# Reading a minibinder's interface with a LysR substrate binding domain

The surface this binder covers is a stretch of largely hydrophobic β-strands, bordered by helices and charged loops. It belongs to a LysR substrate binding domain-containing protein from Caloramator quimbayensis. The 63-residue minibinder lays its own strand between the target's strands and rests two helices alongside.

Target sequence: MCITMDIRALQSFIMLANTLNFTRAAELMYISQPSLSKQIVNLEDELGVPLFKRNKRGVELTVYGKVFLNDAKEIINQWEKSINHIEQVKYGDNGFVRIGFIRDFPIKIVPESIKLFTKENPEVNIKLKEFGENECIEVLCKGDVDAVFTFWEGIKNSEDFDYLIIKKIQYV

Starting binder: DADVPFDSLRELRERLERRLRRSDDDDDDDYLSLYFPTPLAEDSRVYRRLERLARAALRAAAQ

Modelled complex:
Amino acid sequence: MCITMDIRALQSFIMLANTLNFTRAAELMYISQPSLSKQIVNLEDELGVPLFKRNKRGVELTVYGKVFLNDAKEIINQWEKSINHIEQVKYGDNGFVRIGFIRDFPIKIVPESIKLFTKENPEVNIKLKEFGENECIEVLCKGDVDAVFTFWEGIKNSEDFDYLIIKKIQYV
Amino acid sequence: DADVPFDSLRELRERLERRLRRSDDDDDDDYLSLYFPTPLAEDSRVYRRLERLARAALRAAAQ
């Protein structure tokens, strides 16, 4: 089998799986709905199975779509890691640091920490990405980021990571 | 505490954890933490950048 799909088809698949709405997924991908639909059909043709089913109540994943969703996310993750690796080589001694932080809480300490770090290390390129609370430790262990800001969970030390408690969170 | 001297991020973590265990207000409060992979070569560029990030975070927390 000669696979001809590109990364954008996988991104479109994941976006449609998240929204279950062709028009909304196309808007979020910044392409036309017909273009998104063609990417999905071409992907399904290459795989030989339907990933979605459409009915009068909307769009939903097939059993094949549910299985492929996890694999598609892993492929995209590996692609991003490869690109970051190339950038690391390209920049040489300047380097970069990849920092994740927890979504949905605008903790002023995180942006202030980045601001101070950048002021003191203007040569270092910073890559920032938000993650859900359940994702933060996973992406760290997979090597997708160099460090992550998240809540201290009382989790015991692991052979795979360490942590530094920065500050008590005060809710308003 | 941002002013506590330390030789490595591991040492700083251990000092802070000992301080927290000695506190009588050890309830279920949420804390912001910086997590990083181990083992980390202390002379690597990544380690030095993470050390600087940790110090910046502690200074930001002190303000």

All structures and binding outcomes here are computed rather than measured, so they may be mistaken. Each design is made from the parent sequence, the best one so far. Mutations are always in the binder, and residues numbered above 63 are the target's.

## Design 1

Is it neutral for binding to change L to F at position 12, Y to N at 35, F to H at 36 and L to E at 53?

Prediction: No, it is detrimental, and no reliable bound structure emerges. In the parent, strand residues Y35 and F36 lie against target Y163, while helix residues L12 and L53 meet target L164 and I99 respectively. Making hydrophobic contacts polar probably hurts, though no single mutation can be blamed.

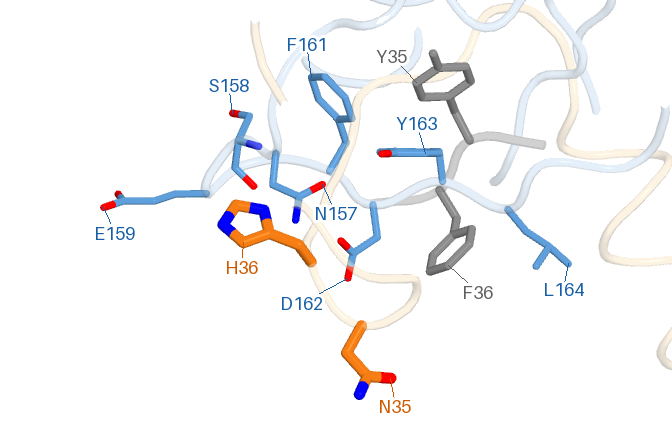
Y to N at 35 and F to H at 36, overlaid on the parent's pose near target F161, D162 and Y163, with old side chains gray, new ones orange and target residues blue. Throughout, dashed lines are the polar contacts of just the one model drawn; the discussion ignores those that don't recur across predictions.

## Design 2

After S to P at position 33, how does binding compare with the parent's?

Prediction: It is weaker, and the binder cannot be placed with confidence. S33, in the strand, shares a backbone hydrogen bond with target T150. Proline lacks an amide hydrogen and restricts the backbone, so it likely disrupts strand pairing.

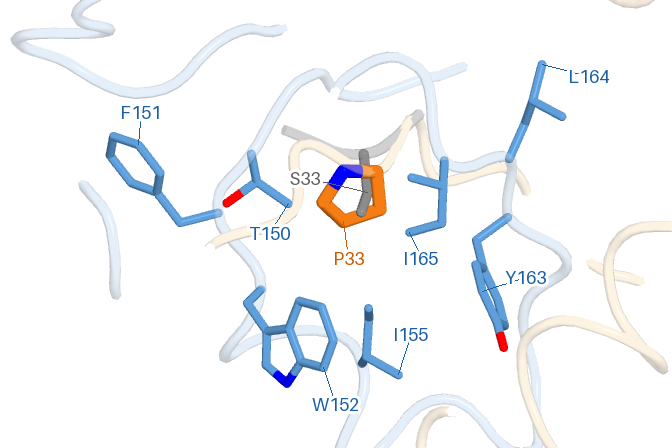
S to P at 33, near target T150 and W152.

## Design 3

Does changing R to L at position 13, Y to F at 35, R to E at 59 and A to V at 61 compromise recognition?

Prediction: Yes, and the bound arrangement becomes uncertain. The parent's helical R13 and R59 form salt bridges with target D162 and E120, which neither replacement can make. Lost charge pairing is plausible as a cause, but removing Y35's hydroxyl or crowding target I166 beside A61 could also matter.

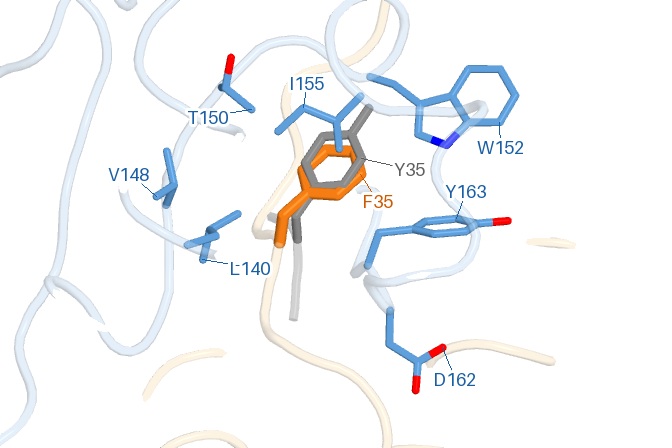
Y to F at 35, near target V148, T150 and Y163.

## Design 4

Are D to V at position 30 and L to F at 50 neutral for binding?

Prediction: Yes, and the parent stays. In the loop, V30 loses aspartate's hydrogen bond to target Y171 but retains its packing and the backbone bond to I169. In the second helix, F50 touches target D146 as leucine does.

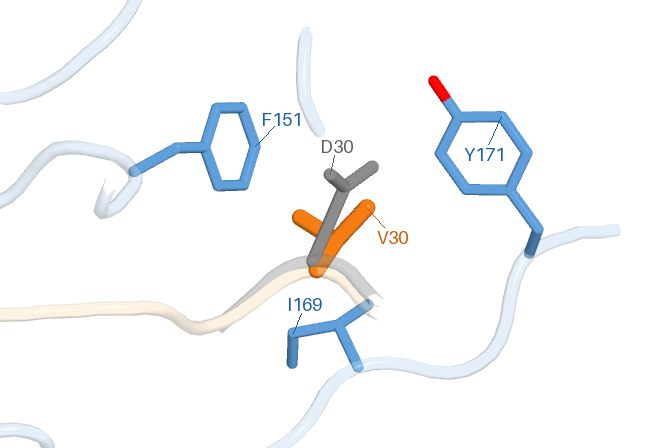
D to V at 30, beside target F151, I169 and Y171.

## Design 5

Following L to F at position 58, how does the binder compare with its parent?

Prediction: It binds comparably, so the mutation is set aside. This second-helix position keeps target I166 but leaves L164, while binder L50 picks up target A147. The larger ring seems to offer no net benefit.

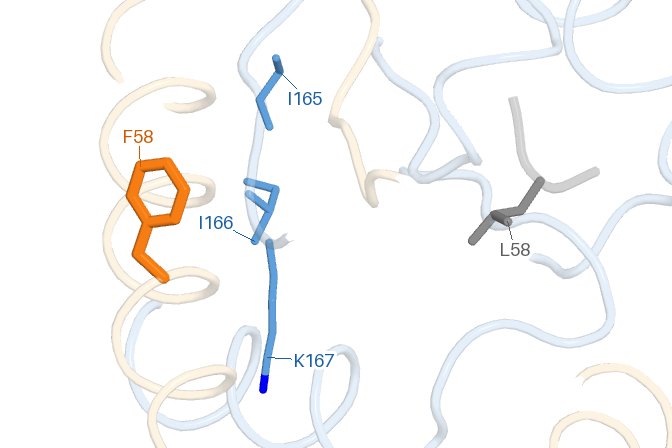
L to F at 58 near target I166, with the parent overlaid on the new pose.

## Design 6

Does S to H at position 33 compromise recognition?

Prediction: No, recognition is about the same, and the parent is kept. Histidine preserves the strand's backbone bond to target T150 and reaches Y163 and I165. Losses elsewhere, including binder Y31's backbone bond to target W152, may offset that packing.

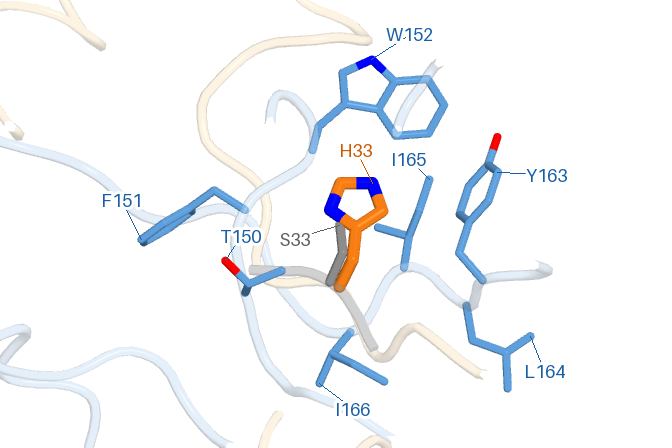
S to H at 33, near target T150, Y163 and I165.

## Design 7

Is combining D to E at position 29 with L to F at 58 a neutral change?

Prediction: Yes, so neither is carried forward. The loop residue remains acidic and keeps its salt bridge to target K168. F58 has no lasting target contact here, suggesting that leucine's contacts at this position contribute little.

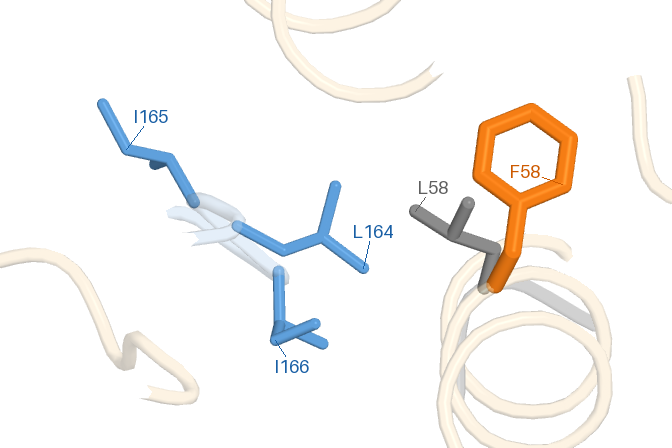
L to F at 58, with target L164, I165 and I166.

## Design 8

With L to N at position 16, how does binding compare with the parent's?

Prediction: It is stronger, and this becomes the parent sequence. L16, in the first helix, only grazes target L164 and I165. Asparagine rests against I165 and hydrogen-bonds to its backbone. The gain probably comes from giving a polar backbone group a partner, which leucine cannot do.

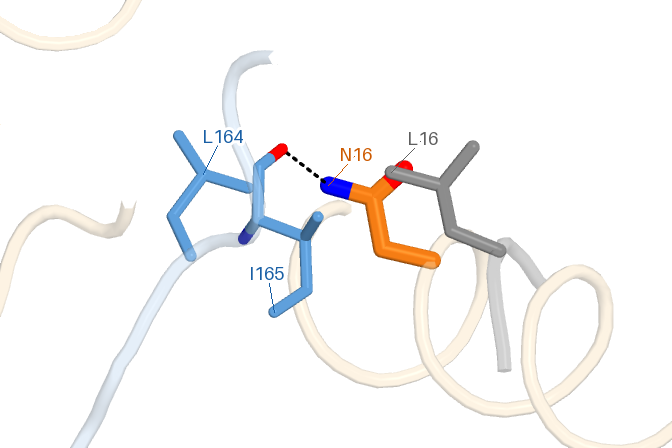
L to N at 16, beside target L164 and I165.

## Design 9

Do A to P at position 2 and F to A at 36 compromise recognition?

Prediction: Yes, and both are dropped. Loop position 2 has no stable target contact either way. A36 keeps the strand's backbone bond to target D162 but loses the ring's packing against D162 and Y163. The missing ring is the likelier cause, although it is not tested alone.

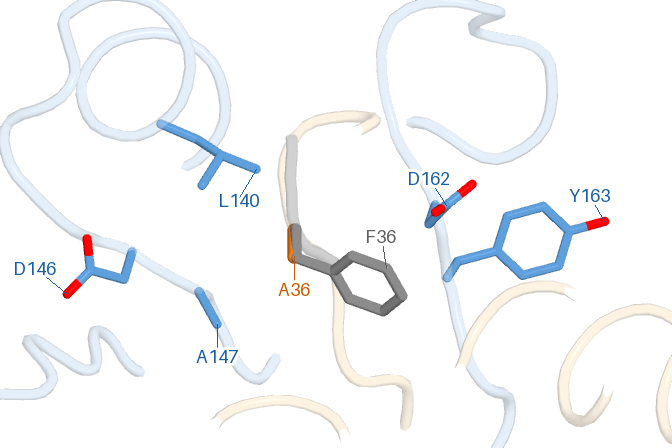
F to A at 36, near target D162 and Y163.

## Design 10

Is S to Y at position 33 neutral as far as binding goes?

Prediction: Yes, and serine stays. Tyrosine maintains the backbone bond to target T150, spreads over Y163 and I165, and hydrogen-bonds to E153. As with histidine, binder Y31 loses its backbone bond to target W152, so gains and losses may cancel.

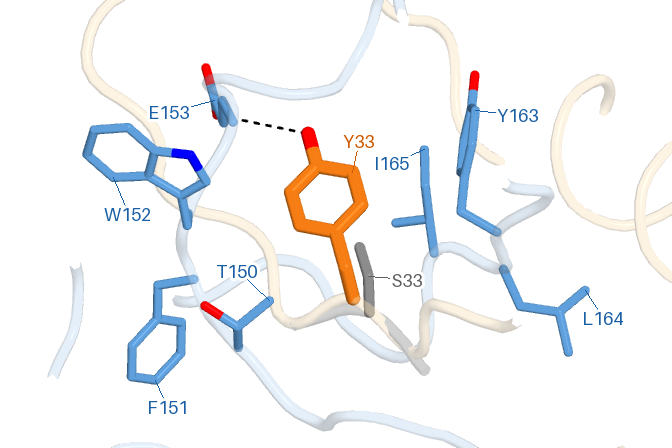
S to Y at 33, near target E153, Y163 and I165.

## Design 11

After Y to V at position 31 and L to T at 32, how does the binder compare with its parent?

Prediction: It binds worse and is discarded. At the start of the strand, V31 lacks the backbone bond to target W152. T32 still pairs with the target backbone but gives up leucine's packing against I109, F149 and I166. A small polar residue may suit that hydrophobic patch poorly, though binder D29's salt bridge also disappears.

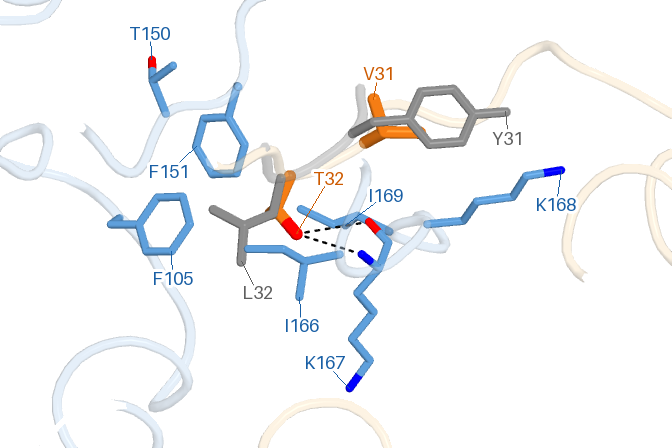
Y to V at 31 and L to T at 32, near target F151, I166 and K168.

## Design 12

Does changing L to Y at position 32, Y to I at 35, P to V at 37 and A to V at 60 compromise recognition?

Prediction: No, recognition improves, giving a new parent sequence. The binder shifts, and its strand pairing slides by two residues. Y32 takes over D30's backbone bond to target I169, I35 takes S33's bond to T150, and V37 takes Y35's bond to V148. In the second helix, position 60 exchanges target S113 for hydrophobic I109.

Unlike proline, valine at 37 has an amide hydrogen, which may permit the new pairing. The mutations arrive together, however, so the credit belongs to the set.

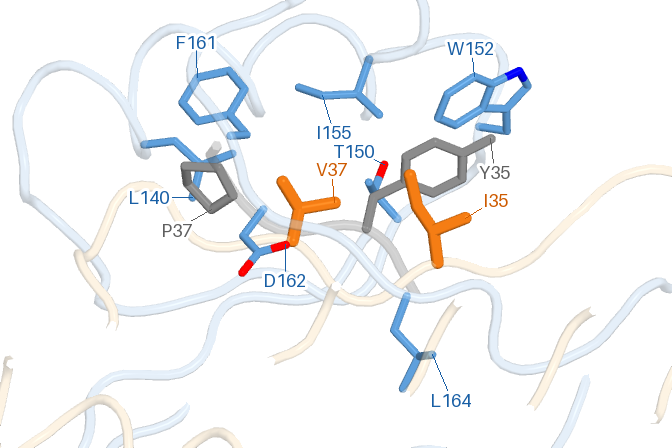
Y to I at 35 and P to V at 37 near target L140, T150 and I155, with the parent overlaid on the new pose.

## Design 13

Is it neutral to change N to F at position 16, D to V at 29, S to Y at 33 and V to Y at 37?

Prediction: No, it is detrimental, and the parent stands. F16 loses the hydrogen bond to target I165, and Y37 loses the backbone bond to V148. The strand appears to slip back toward its earlier alignment, with Y33 pairing with target T150 and loop residue V29 meeting K168. The lost bonds and the shift may both contribute.

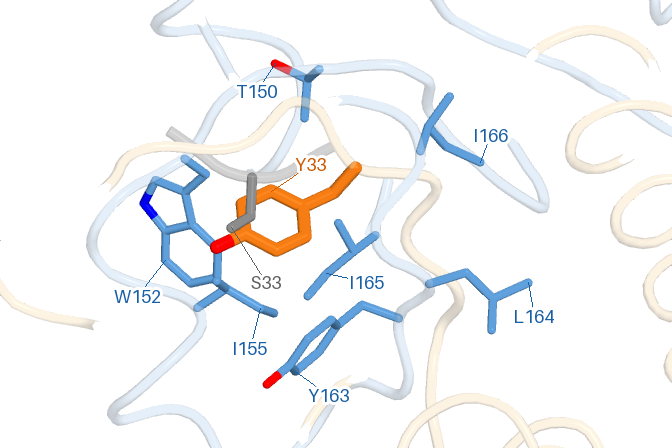
S to Y at 33 near target T150, I155 and Y163, with the parent overlaid on the new pose.

## Design 14

Following L to F at position 12, R to I at 13, D to K at 30 and Y to H at 47, how does binding compare?

Prediction: It is weaker than the parent's, so none is kept. In the first helix, F12 and I13 both contact target L164, but R13's salt bridge to D162 and hydrogen bond to Y163 vanish. K30 loses the backbone bond to target Y171, and H47 the hydrogen bond to D162. Added packing apparently fails to replace these polar contacts.

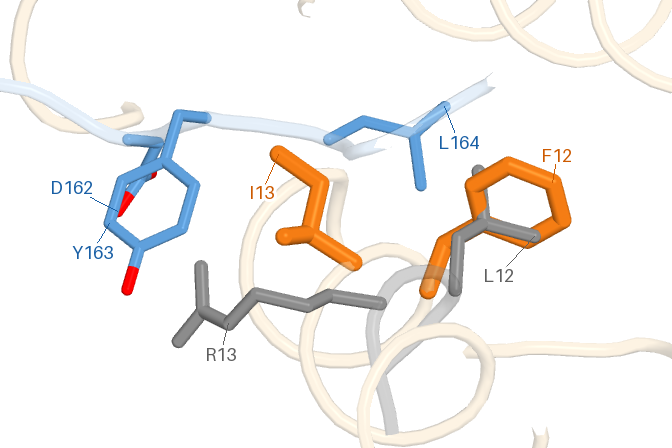
L to F at 12 and R to I at 13, beside target D162, Y163 and L164.

## Design 15

Do I to Y at position 35 and R to A at 45 compromise recognition?

Prediction: No, it improves, and both join the parent sequence. Tyrosine returns to position 35 in the shifted strand, where it keeps isoleucine's contacts, reaches target K156 and Y163, and hydrogen-bonds to E153. In the second helix, A45 touches target G92 in place of arginine's salt bridge to D93. The tyrosine offers an appealing explanation, but neither mutation is isolated.

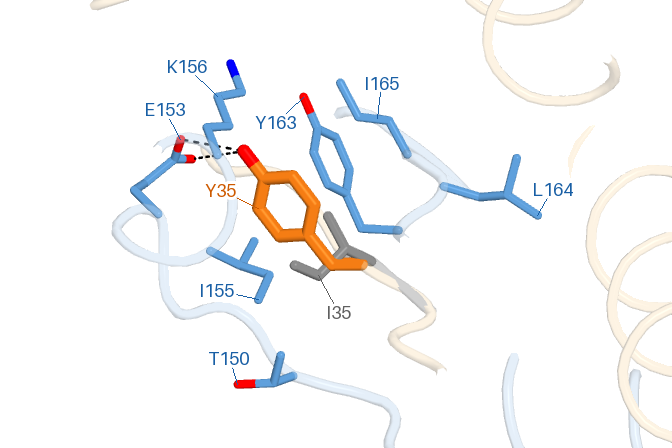
I to Y at 35, among target E153, K156 and Y163.

## Design 16

Are D to Q at position 24, Y to W at 31, L to M at 34 and V to I at 60 neutral together?

Prediction: Yes, and the parent is retained. Loop residue Q24 merely brushes target K168. W31, M34 and I60 keep their predecessors' contacts and add target I169, I107 and S113 respectively. Similar chemistry seems to do a similar job.

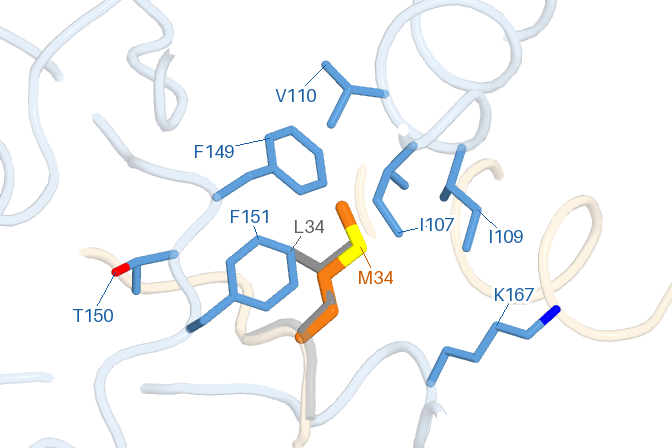
L to M at 34, near target I107, I109 and F149.

## What this target wants from a binder

Design 15 is the best overall, with this sequence: DADVPFDSLRELRERNERRLRRSDDDDDDDYYSLYFVTPLAEDSAVYRRLERLARAALRVAAQ

It is predicted to bind far better than the start, with moderate confidence in the modelled interface. It carries L to N at 16, L to Y at 32, P to V at 37, R to A at 45 and A to V at 60.

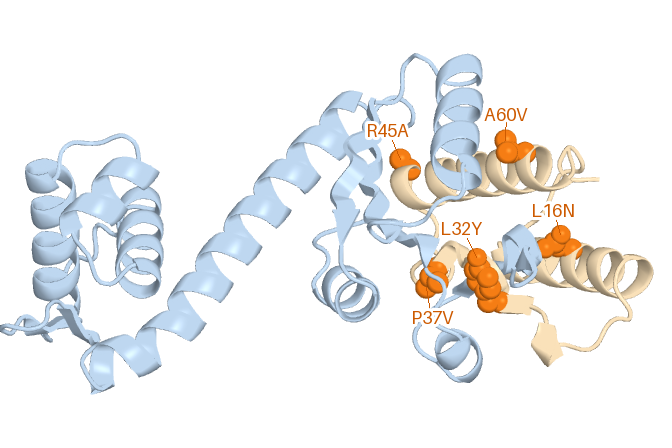
The final complex, with the target pale blue, the binder pale orange and side chains that differ from the start as orange spheres.

The predictions favor a binder strand that pairs with target backbone on both sides and carries aromatic or hydrophobic side chains. Y32 covers target F151, I169 and Y171, leucine or methionine at 34 meets I109 and F149, and F36 lies against F149 and I166. Tyrosine at 35 combines broad packing with a hydrogen bond to target E153, while valine at 37 pairs with V148.

In the first helix, the predictions favor polar side chains that reach target backbone, as N16 does at I165 and R13 at Y163. The second helix supplies hydrophobic L53 and V60 for the patch around target I99, I109 and F117, with R59 opposite E120. Extra bulk at 33, 50 or 58 brings no predicted gain in the original strand alignment.

The clearest thing to avoid is proline at 33. With less certainty, because those mutations come in groups, the predictions also disfavor shrinking hydrophobic contact residues, making them polar, or replacing the hydrogen-bonding side chains at 13 and 16 with nonpolar ones.